# Tuning a minibinder against a DUF1993 protein

The starting design is a 69-residue minibinder that lays its first helix along a DUF1993 domain-containing protein from Erythrobacteraceae, with a second helix and a loop touching the edges of the site. All structures and binding effects here come from computation rather than experiment.

Target sequence: MSFSLYEAIVPTMIQILQAGQGWIASAKSCGIAEEELAQTRLIEDMLPFSYQARSMITHSVGAIEGARKGSFSPDLEEAPTDLETMRLALGAAENTMRALSKGEVDSFIDGEMHFTFPAREIDIPFATEDFLLSFSQPNFFFHATTAYGILRMKGVKLGKTAFMGQLRTTLS

Starting binder: MDSEDEVSEQEFEWLQQAYLIAKNQLRKNAEAGAGDSESSKEARELIAKLESLMEALRDKNPNFRIIYR

Modelled complex:
Amino acid sequence: MSFSLYEAIVPTMIQILQAGQGWIASAKSCGIAEEELAQTRLIEDMLPFSYQARSMITHSVGAIEGARKGSFSPDLEEAPTDLETMRLALGAAENTMRALSKGEVDSFIDGEMHFTFPAREIDIPFATEDFLLSFSQPNFFFHATTAYGILRMKGVKLGKTAFMGQLRTTLS
Amino acid sequence: MDSEDEVSEQEFEWLQQAYLIAKNQLRKNAEAGAGDSESSKEARELIAKLESLMEALRDKNPNFRIIYR
């Protein structure tokens, strides 16, 4: 079996983006006070649920857009606080990731891109595949797990299967 | 300088991410025997800049926390 950059990143991000829509649907059906949830933190020095969930999009679609442009910059816009809006945003991100071609993603190999924060004159170069594999992907899972953990802490009934989503077995 | 006095919590988090990236580059270079490289010099300058920025911001925003200690 041969792996590519596409195979290393894209299918698993799709899997977790889709799973996250399910976690939010479960939270809605539990009747959680959405404004309170949006502001809930796992611990005081970690940003709240709304930021954690939105960061799944930042570190998937945002990372790919950064690879295309050669530059990734922080998203400083306020995250949606409404659960349905967030669920739809994760769905749009899933659809965007599903539309990516293997050829385009694999073409990022040996490219250069920059993490930039222009207001502070910060510019840090990466090989594009190293940005995607060592910065984007770990951040994606960190924020997904944190968002999931906040929902569990608030009493949403979610098991490990809900986090994992649709596994890609070879059973035939 | 004065434009850096009011920073959202999101901005502070991103400054910490930049700091961790620079620290990782410096560690990677040292492990490869490239501690005197131009890349290492640039990383050290960025680290110093970020430490100064974050310290000044924490002085004005006591609820900001540094998680890279």

On the first helix, the binder's Trp14 nestles among the target's Thr58, His59, Phe72, Pro74, Phe115, Phe117 and Phe135. Nearer the N-terminus, its Glu9 forms a salt bridge with target Arg41. On the second helix, its Lys49 hydrogen-bonds to the target backbone at Arg120 and Glu121.

Each candidate makes one or two swaps in the best binder so far, the incumbent, and is compared with it.

## 1. What do Ser3→Asn and Ile21→Val do?

The binder's Ser3 has no steady contact, while its Ile21 rests against the target's Phe115, Ile124, Phe126 and Phe135. Predicted binding is about the same, so the starting design stays.

Asn3 finds no partner either. The shorter Val21 lets go of Phe115 and Phe135 but keeps Ile124 and Phe126, which may be all this position needs.

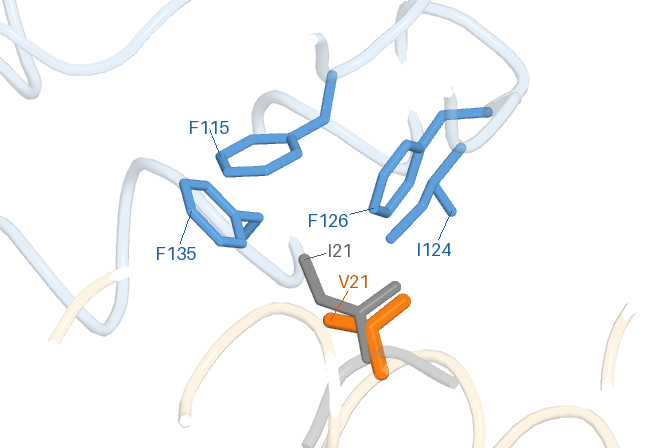
Ile21→Val near target Phe115, Ile124, Phe126 and Phe135, with the old side chain gray, the new one orange and target residues blue. The close-ups each come from a single predicted structure, whose polar contacts are dashed; the text goes by what most predictions agree on, which may be fewer bonds.

## 2. How does Gln17→His fare?

The binder's Gln17 lies against target Phe135 and hydrogen-bonds to target Asn139. The swap makes no real difference to predicted binding and is set aside.

His17 keeps the Phe135 contact without the hydrogen bond, suggesting that the bond contributes little.

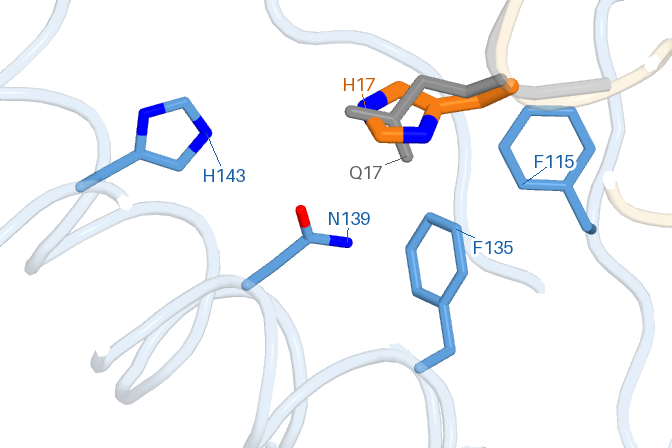
Gln17→His beside target Phe115, Phe135, Asn139 and His143.

## 3. What follows from Leu46→Glu and Leu50→Phe?

Both leucines are on the binder's second helix. They touch target Ile122, and Leu46 also reaches target Ile124. The candidate is predicted to bind worse and is dropped.

The model cannot place it reliably, so there are no new contacts to read. A charge beside the isoleucines could be costly, as could crowding by the ring, and the two cannot be separated.

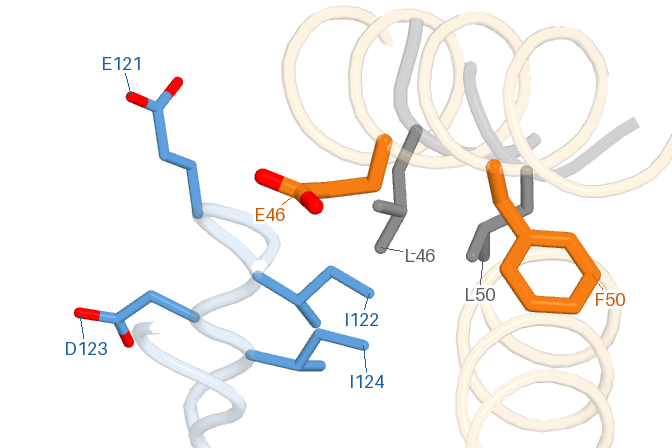
Leu46→Glu and Leu50→Phe by target Glu121, Ile122, Asp123 and Ile124.

## 4. What about Glu4→Trp with Gln17→Asn?

The binder's Glu4 only grazes target Arg120, and its Gln17 meets target Phe135 and Asn139. The prediction hardly moves, and the incumbent holds.

Trp4 has no lasting contact. Asn17 stays on Phe135 but loses the bond to Asn139, which again looks dispensable. Nearby, binder Glu13 picks up target Tyr51.

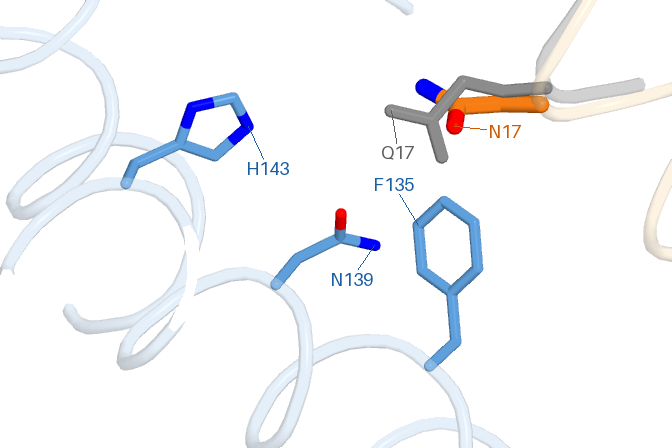
Gln17→Asn with target Phe135, Asn139 and His143.

## 5. What does Glu4→Trp do alone?

This time only the binder's Glu4, at the fringe of target Arg120, is replaced. The result is a predicted tie, and the swap is not kept.

Trp4 again settles on nothing. A large ring probably offers little when there is no surface for it to cover.

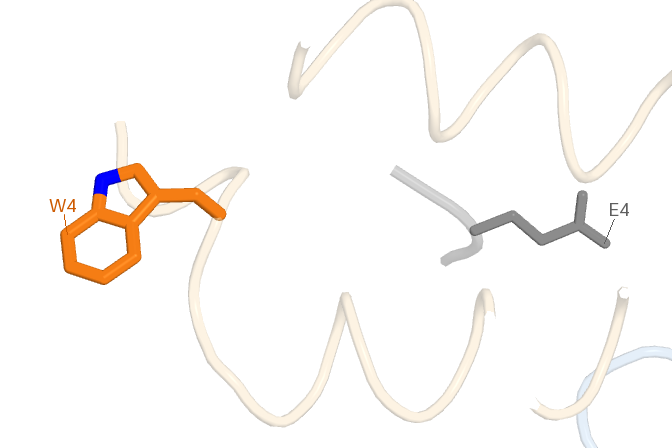
Glu4→Trp with the old binder laid onto the new pose, and no target residue close enough to be drawn.

## 6. Where does Ala18→Phe lead?

Ala18, one turn along the binder's helix from Trp14, touches only target Ile122. This candidate is predicted to bind better and becomes the incumbent.

Phe18 reaches the target's Pro74, Phe115, Thr116, Phe117, Ile122 and Ile124. Its ring appears to fill a largely hydrophobic hollow that alanine's methyl group leaves open, and as the only swap it earns the credit.

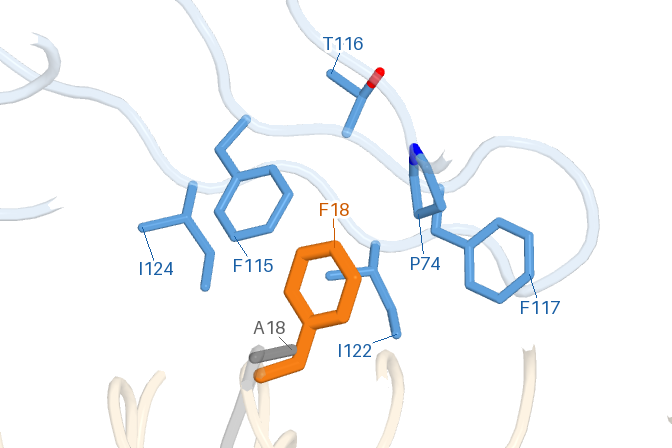
Ala18→Phe among target Pro74, Phe115, Thr116, Phe117, Ile122 and Ile124.

## 7. How do Glu13→Lys and Leu53→Phe compare?

The binder's Glu13 leans on target Leu47, and its Leu53, on the second helix, leans on target Arg120. With predicted binding essentially level, neither swap is carried forward.

Lys13 keeps Leu47 and adds a hydrogen bond to the backbone of target Asp45, while Phe53 still covers Arg120. Both new side chains seem able to do the old packing jobs.

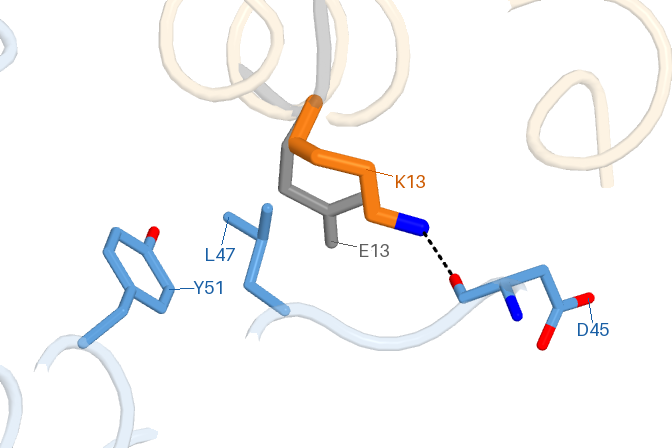
Glu13→Lys near target Asp45, Leu47 and Tyr51.

## 8. What comes of Gln10→Met and Asn63→Lys?

In the incumbent, Gln10 sits against the target's Tyr51 and Leu76 and hydrogen-bonds to its Arg54 and the backbone of its Glu77. Asn63, in the binder's loop, has no stable partner. The pair brings a predicted gain, and both swaps are kept.

Met10 gives up the hydrogen bonds and lies against target Leu47, Tyr51 and Leu76. A flexible nonpolar chain plausibly suits that oily patch, though its effect is not isolated. Lys63 looks less helpful, since it lands near the like-charged target Arg41.

Elsewhere, binder Glu6 now sits close to target Glu78, another pairing of like charges. Binder Phe18 slips off target Pro74, and binder Leu46 off target Ile124.

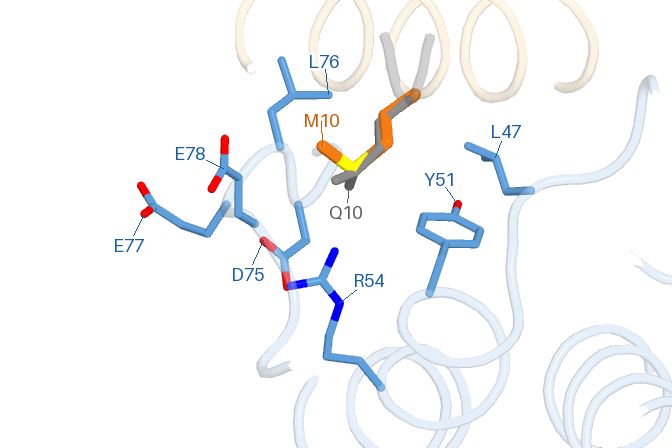
Gln10→Met with target Leu47, Tyr51, Arg54, Asp75, Leu76, Glu77 and Glu78.

## 9. What happens with Phe18→Val and Arg65→His?

The binder's Phe18 spans the target's Phe115, Thr116, Phe117, Ile122 and Ile124, and Arg65 in its loop forms a salt bridge with target Asp45. A predicted loss leaves the incumbent in place.

Val18 reaches only Phe115 and Ile122. His65 touches target Glu44 and Asp45 without the salt bridge. Underfilling the hollow is a likely cause, although either swap could contribute.

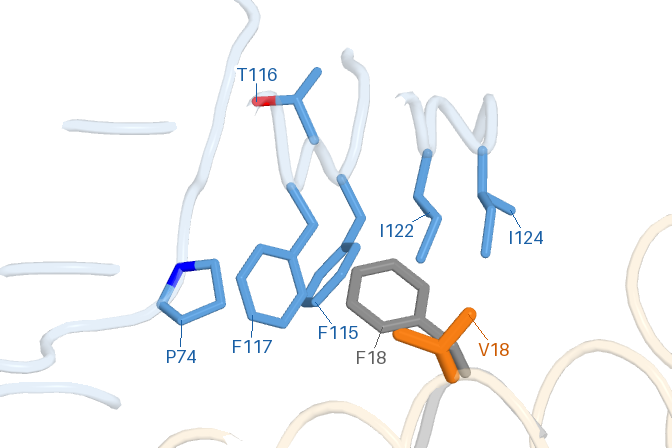
Phe18→Val amid target Pro74, Phe115, Thr116, Phe117, Ile122 and Ile124.

## 10. How about Leu15→Lys and Gln17→Lys?

On the binder's first helix, Leu15 rests on target Phe117, and Gln17 meets target Phe135 and Asn139. This candidate is predicted to bind far worse and is discarded.

No trustworthy pose emerges. Both lysines would bring charge to the rim of the target's aromatic cluster, where shedding water may be expensive, but the blame cannot be divided between them.

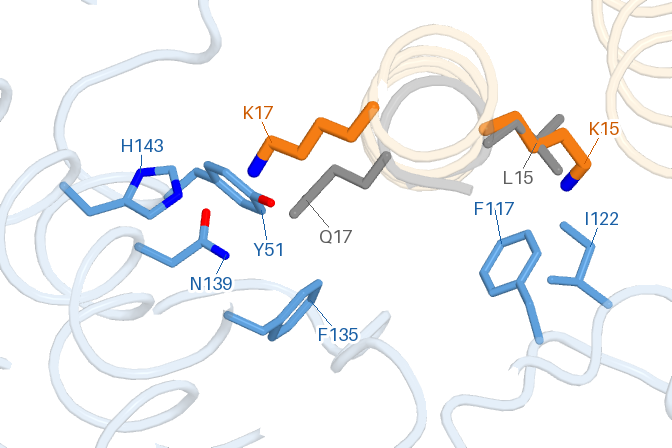
Leu15→Lys and Gln17→Lys near target Tyr51, Phe117, Ile122, Phe135, Asn139 and His143.

## 11. What is the effect of Glu9→Lys with Phe18→Leu?

The binder's Glu9 pairs with target Arg41 and touches target Leu47, while its Phe18 occupies the hollow by target Phe117. Predicted binding is worse, so the incumbent stays.

Lys9 trades the salt bridge for a hydrogen bond to the backbone of target Asp45. Leu18 holds the target's Phe115, Ile122 and Ile124 but misses Thr116 and Phe117. Leucine may lack the ring's reach, though the charge reversal could also matter.

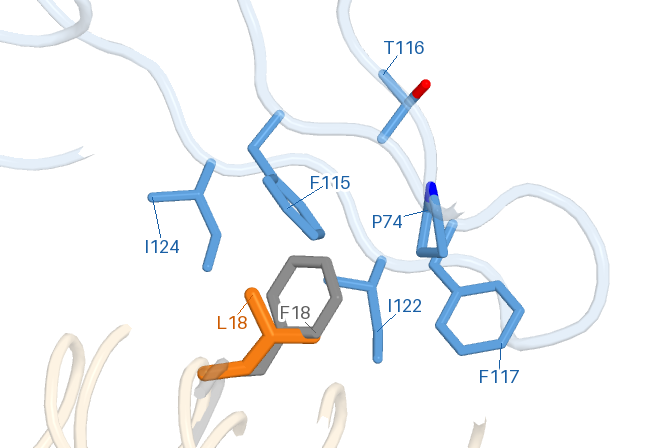
Phe18→Leu against target Pro74, Phe115, Thr116, Phe117, Ile122 and Ile124.

## 12. And Phe18→Leu with Leu46→Phe?

The binder's Phe18 lies between the target's Phe117 and Ile122, and its Leu46 also touches Ile122. The outcome is a predicted loss, and neither swap survives.

Phe46 covers target Ile122 and Ile124, but Leu18 again misses Thr116 and Phe117. Every candidate that shrinks Phe18 has lost those contacts and fallen in the predictions. That points to the ring, even though each also carries a second swap.

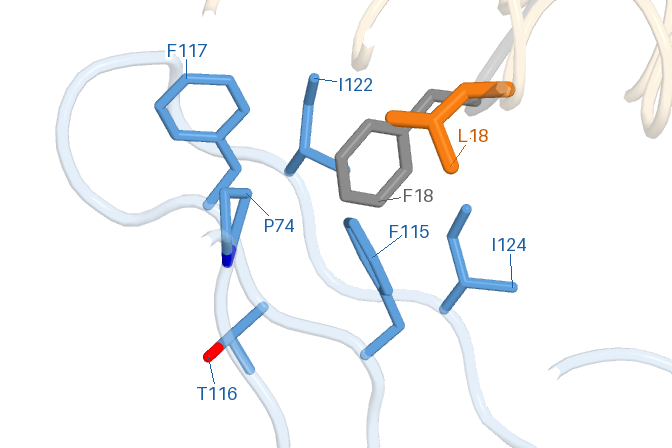
Phe18→Leu shown with target Pro74, Phe115, Thr116, Phe117, Ile122 and Ile124.

## 13. What does Leu53→Asn change?

The binder's Leu53 lies against target Arg120. With asparagine there, the design is predicted to bind worse, and leucine stays.

Asn53 scarcely reaches Arg120, and binder Lys49 loses its hydrogen bond to that residue's backbone. Arginine's long stem offers a packing surface, which leucine or phenylalanine can apparently use better than a short, polar side chain.

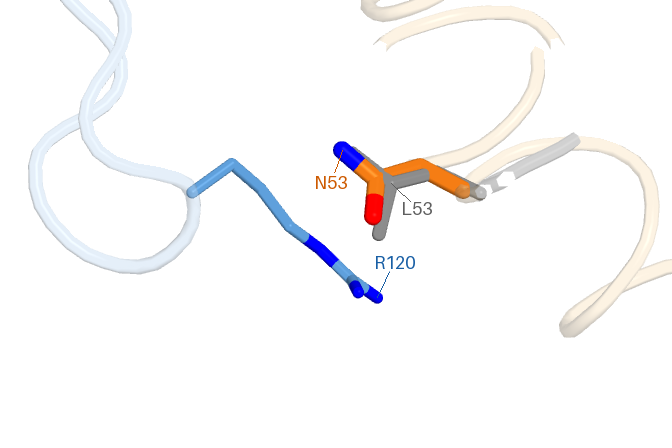
Leu53→Asn beside target Arg120.

## 14. How does Leu15→Val turn out?

Leu15 is one of the binder's contacts with target Phe117. Swapping it gives a predicted loss, so the incumbent is unchanged.

Val15 only brushes the ring. Being hydrophobic seems insufficient here without leucine's length, and valine is also less comfortable in a helix.

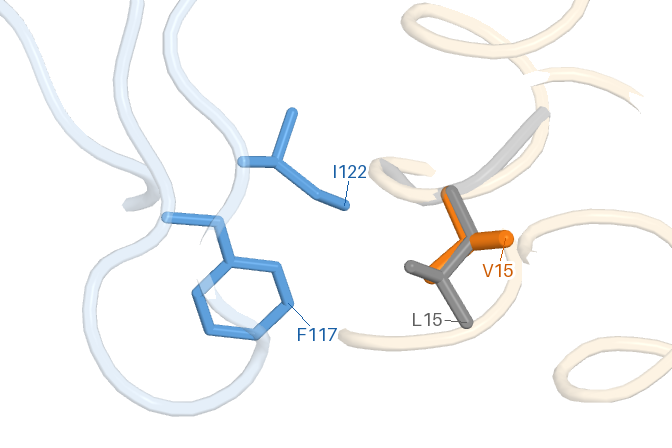
Leu15→Val near target Phe117 and Ile122.

## 15. What do Val7→His and Gln17→Glu bring?

The binder's Val7 touches target Leu76, and its Gln17 contacts target Phe135 and Asn139. The candidate is predicted to bind about as well as the incumbent and is not adopted.

His7 keeps Leu76. Glu17 lies against target Phe115 and Phe135 with no bond to Asn139. Position 17 thus seems to accept several polar side chains, even an acidic one, so charge there is not necessarily harmful.

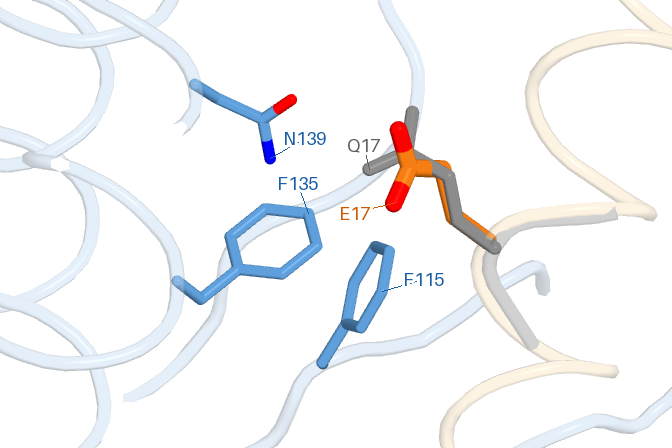
Gln17→Glu with target Phe115, Phe135 and Asn139.

## 16. Where do Glu9→Ala and Arg65→Glu leave things?

The binder's Glu9 and Arg65 form salt bridges with the target's Arg41 and Asp45, respectively, and Glu9 also touches target Leu47. There is no clear predicted change, and the incumbent remains.

Ala9 just skims Leu47, and Glu65 puts a negative charge near Asp45, while binder Ser3 gains a hydrogen bond to target Glu78. The lost bridges may be worth little because water competes for such charges. This also strengthens the case against shrinking Phe18 in candidates 9 and 11.

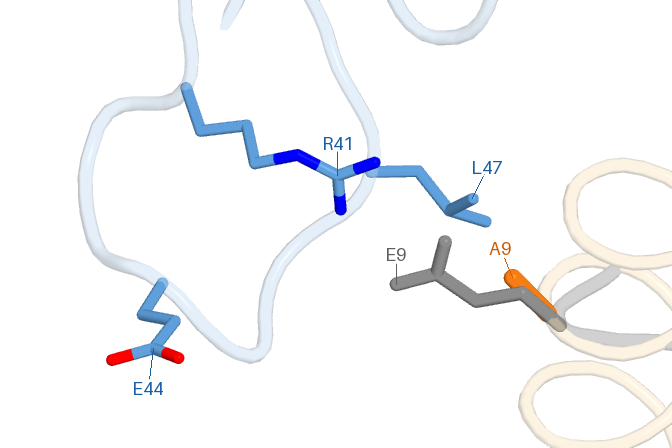
Glu9→Ala by target Arg41, Glu44 and Leu47.

## 17. What results from Glu6→Met and Val7→Arg?

Early in the binder's first helix, Glu6 sits near the like-charged target Glu78, and Val7 touches target Leu76. The candidate is predicted to bind better and takes over as incumbent.

Met6 removes the like-charge pairing and settles on target Pro48, while Arg7 keeps the Leu76 contact. Exchanging repulsion for nonpolar packing is a plausible explanation, but neither swap is tested alone.

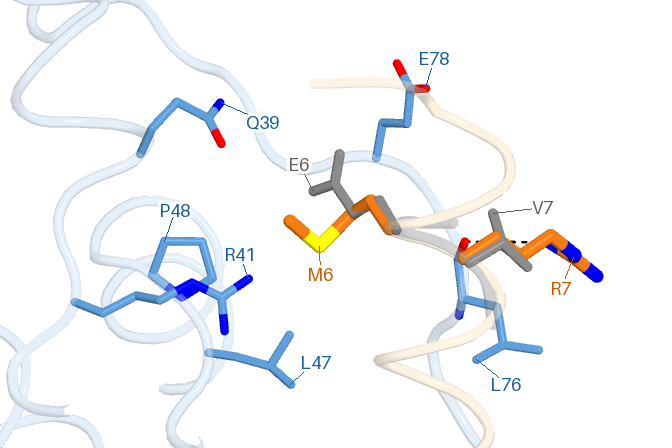
Glu6→Met and Val7→Arg among target Gln39, Arg41, Leu47, Pro48, Leu76 and Glu78.

## What does this target want?

Candidate 17 is the best design overall, combining Glu6→Met, Val7→Arg, Gln10→Met, Ala18→Phe and Asn63→Lys. It is predicted to bind far better than the start, with a confidently modelled interface.

Final binder: MDSEDMRSEMEFEWLQQFYLIAKNQLRKNAEAGAGDSESSKEARELIAKLESLMEALRDKNPKFRIIYR

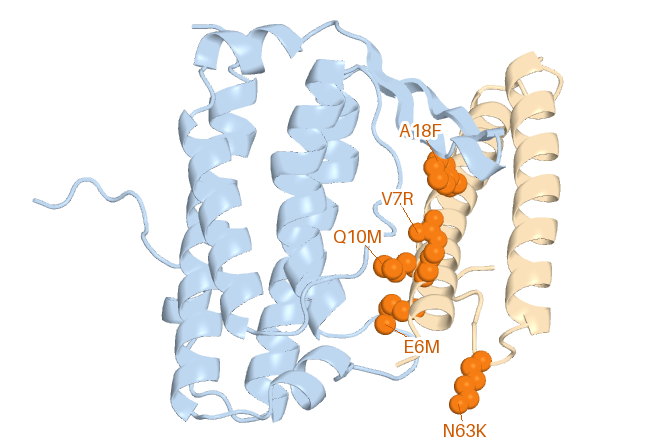
The final complex, with the target pale blue, the binder pale orange and side chains that differ from the start as orange spheres.

The predictions favor a hydrophobic face on the binder's first helix. Position 18 does best with an aromatic ring spanning the target's Phe115, Phe117, Ile122 and Ile124, and position 15 with leucine reaching target Phe117. Binder Trp14 stays embedded beside them, though it is never varied. Methionines at binder positions 6 and 10 appear to suit the target's Pro48 and its Leu47, Tyr51 and Leu76 patch, with the caveat that each arrives alongside another swap.

On the second helix, the predictions favor a sizeable nonpolar side chain at position 53, against target Arg120, and give no reason to replace the leucines at 46 and 50. Binder positions 3, 4, 9, 13, 21 and 65 look more forgiving, as does 17 among the polar residues histidine, asparagine and glutamate.

The changes to avoid, by these predictions, are shrinking binder residues 15 or 18, making 53 short and polar, placing lysines at both 15 and 17, and combining Glu46 with Phe50. Across these candidates, nonpolar packing seems to count for more than any one side-chain hydrogen bond or salt bridge.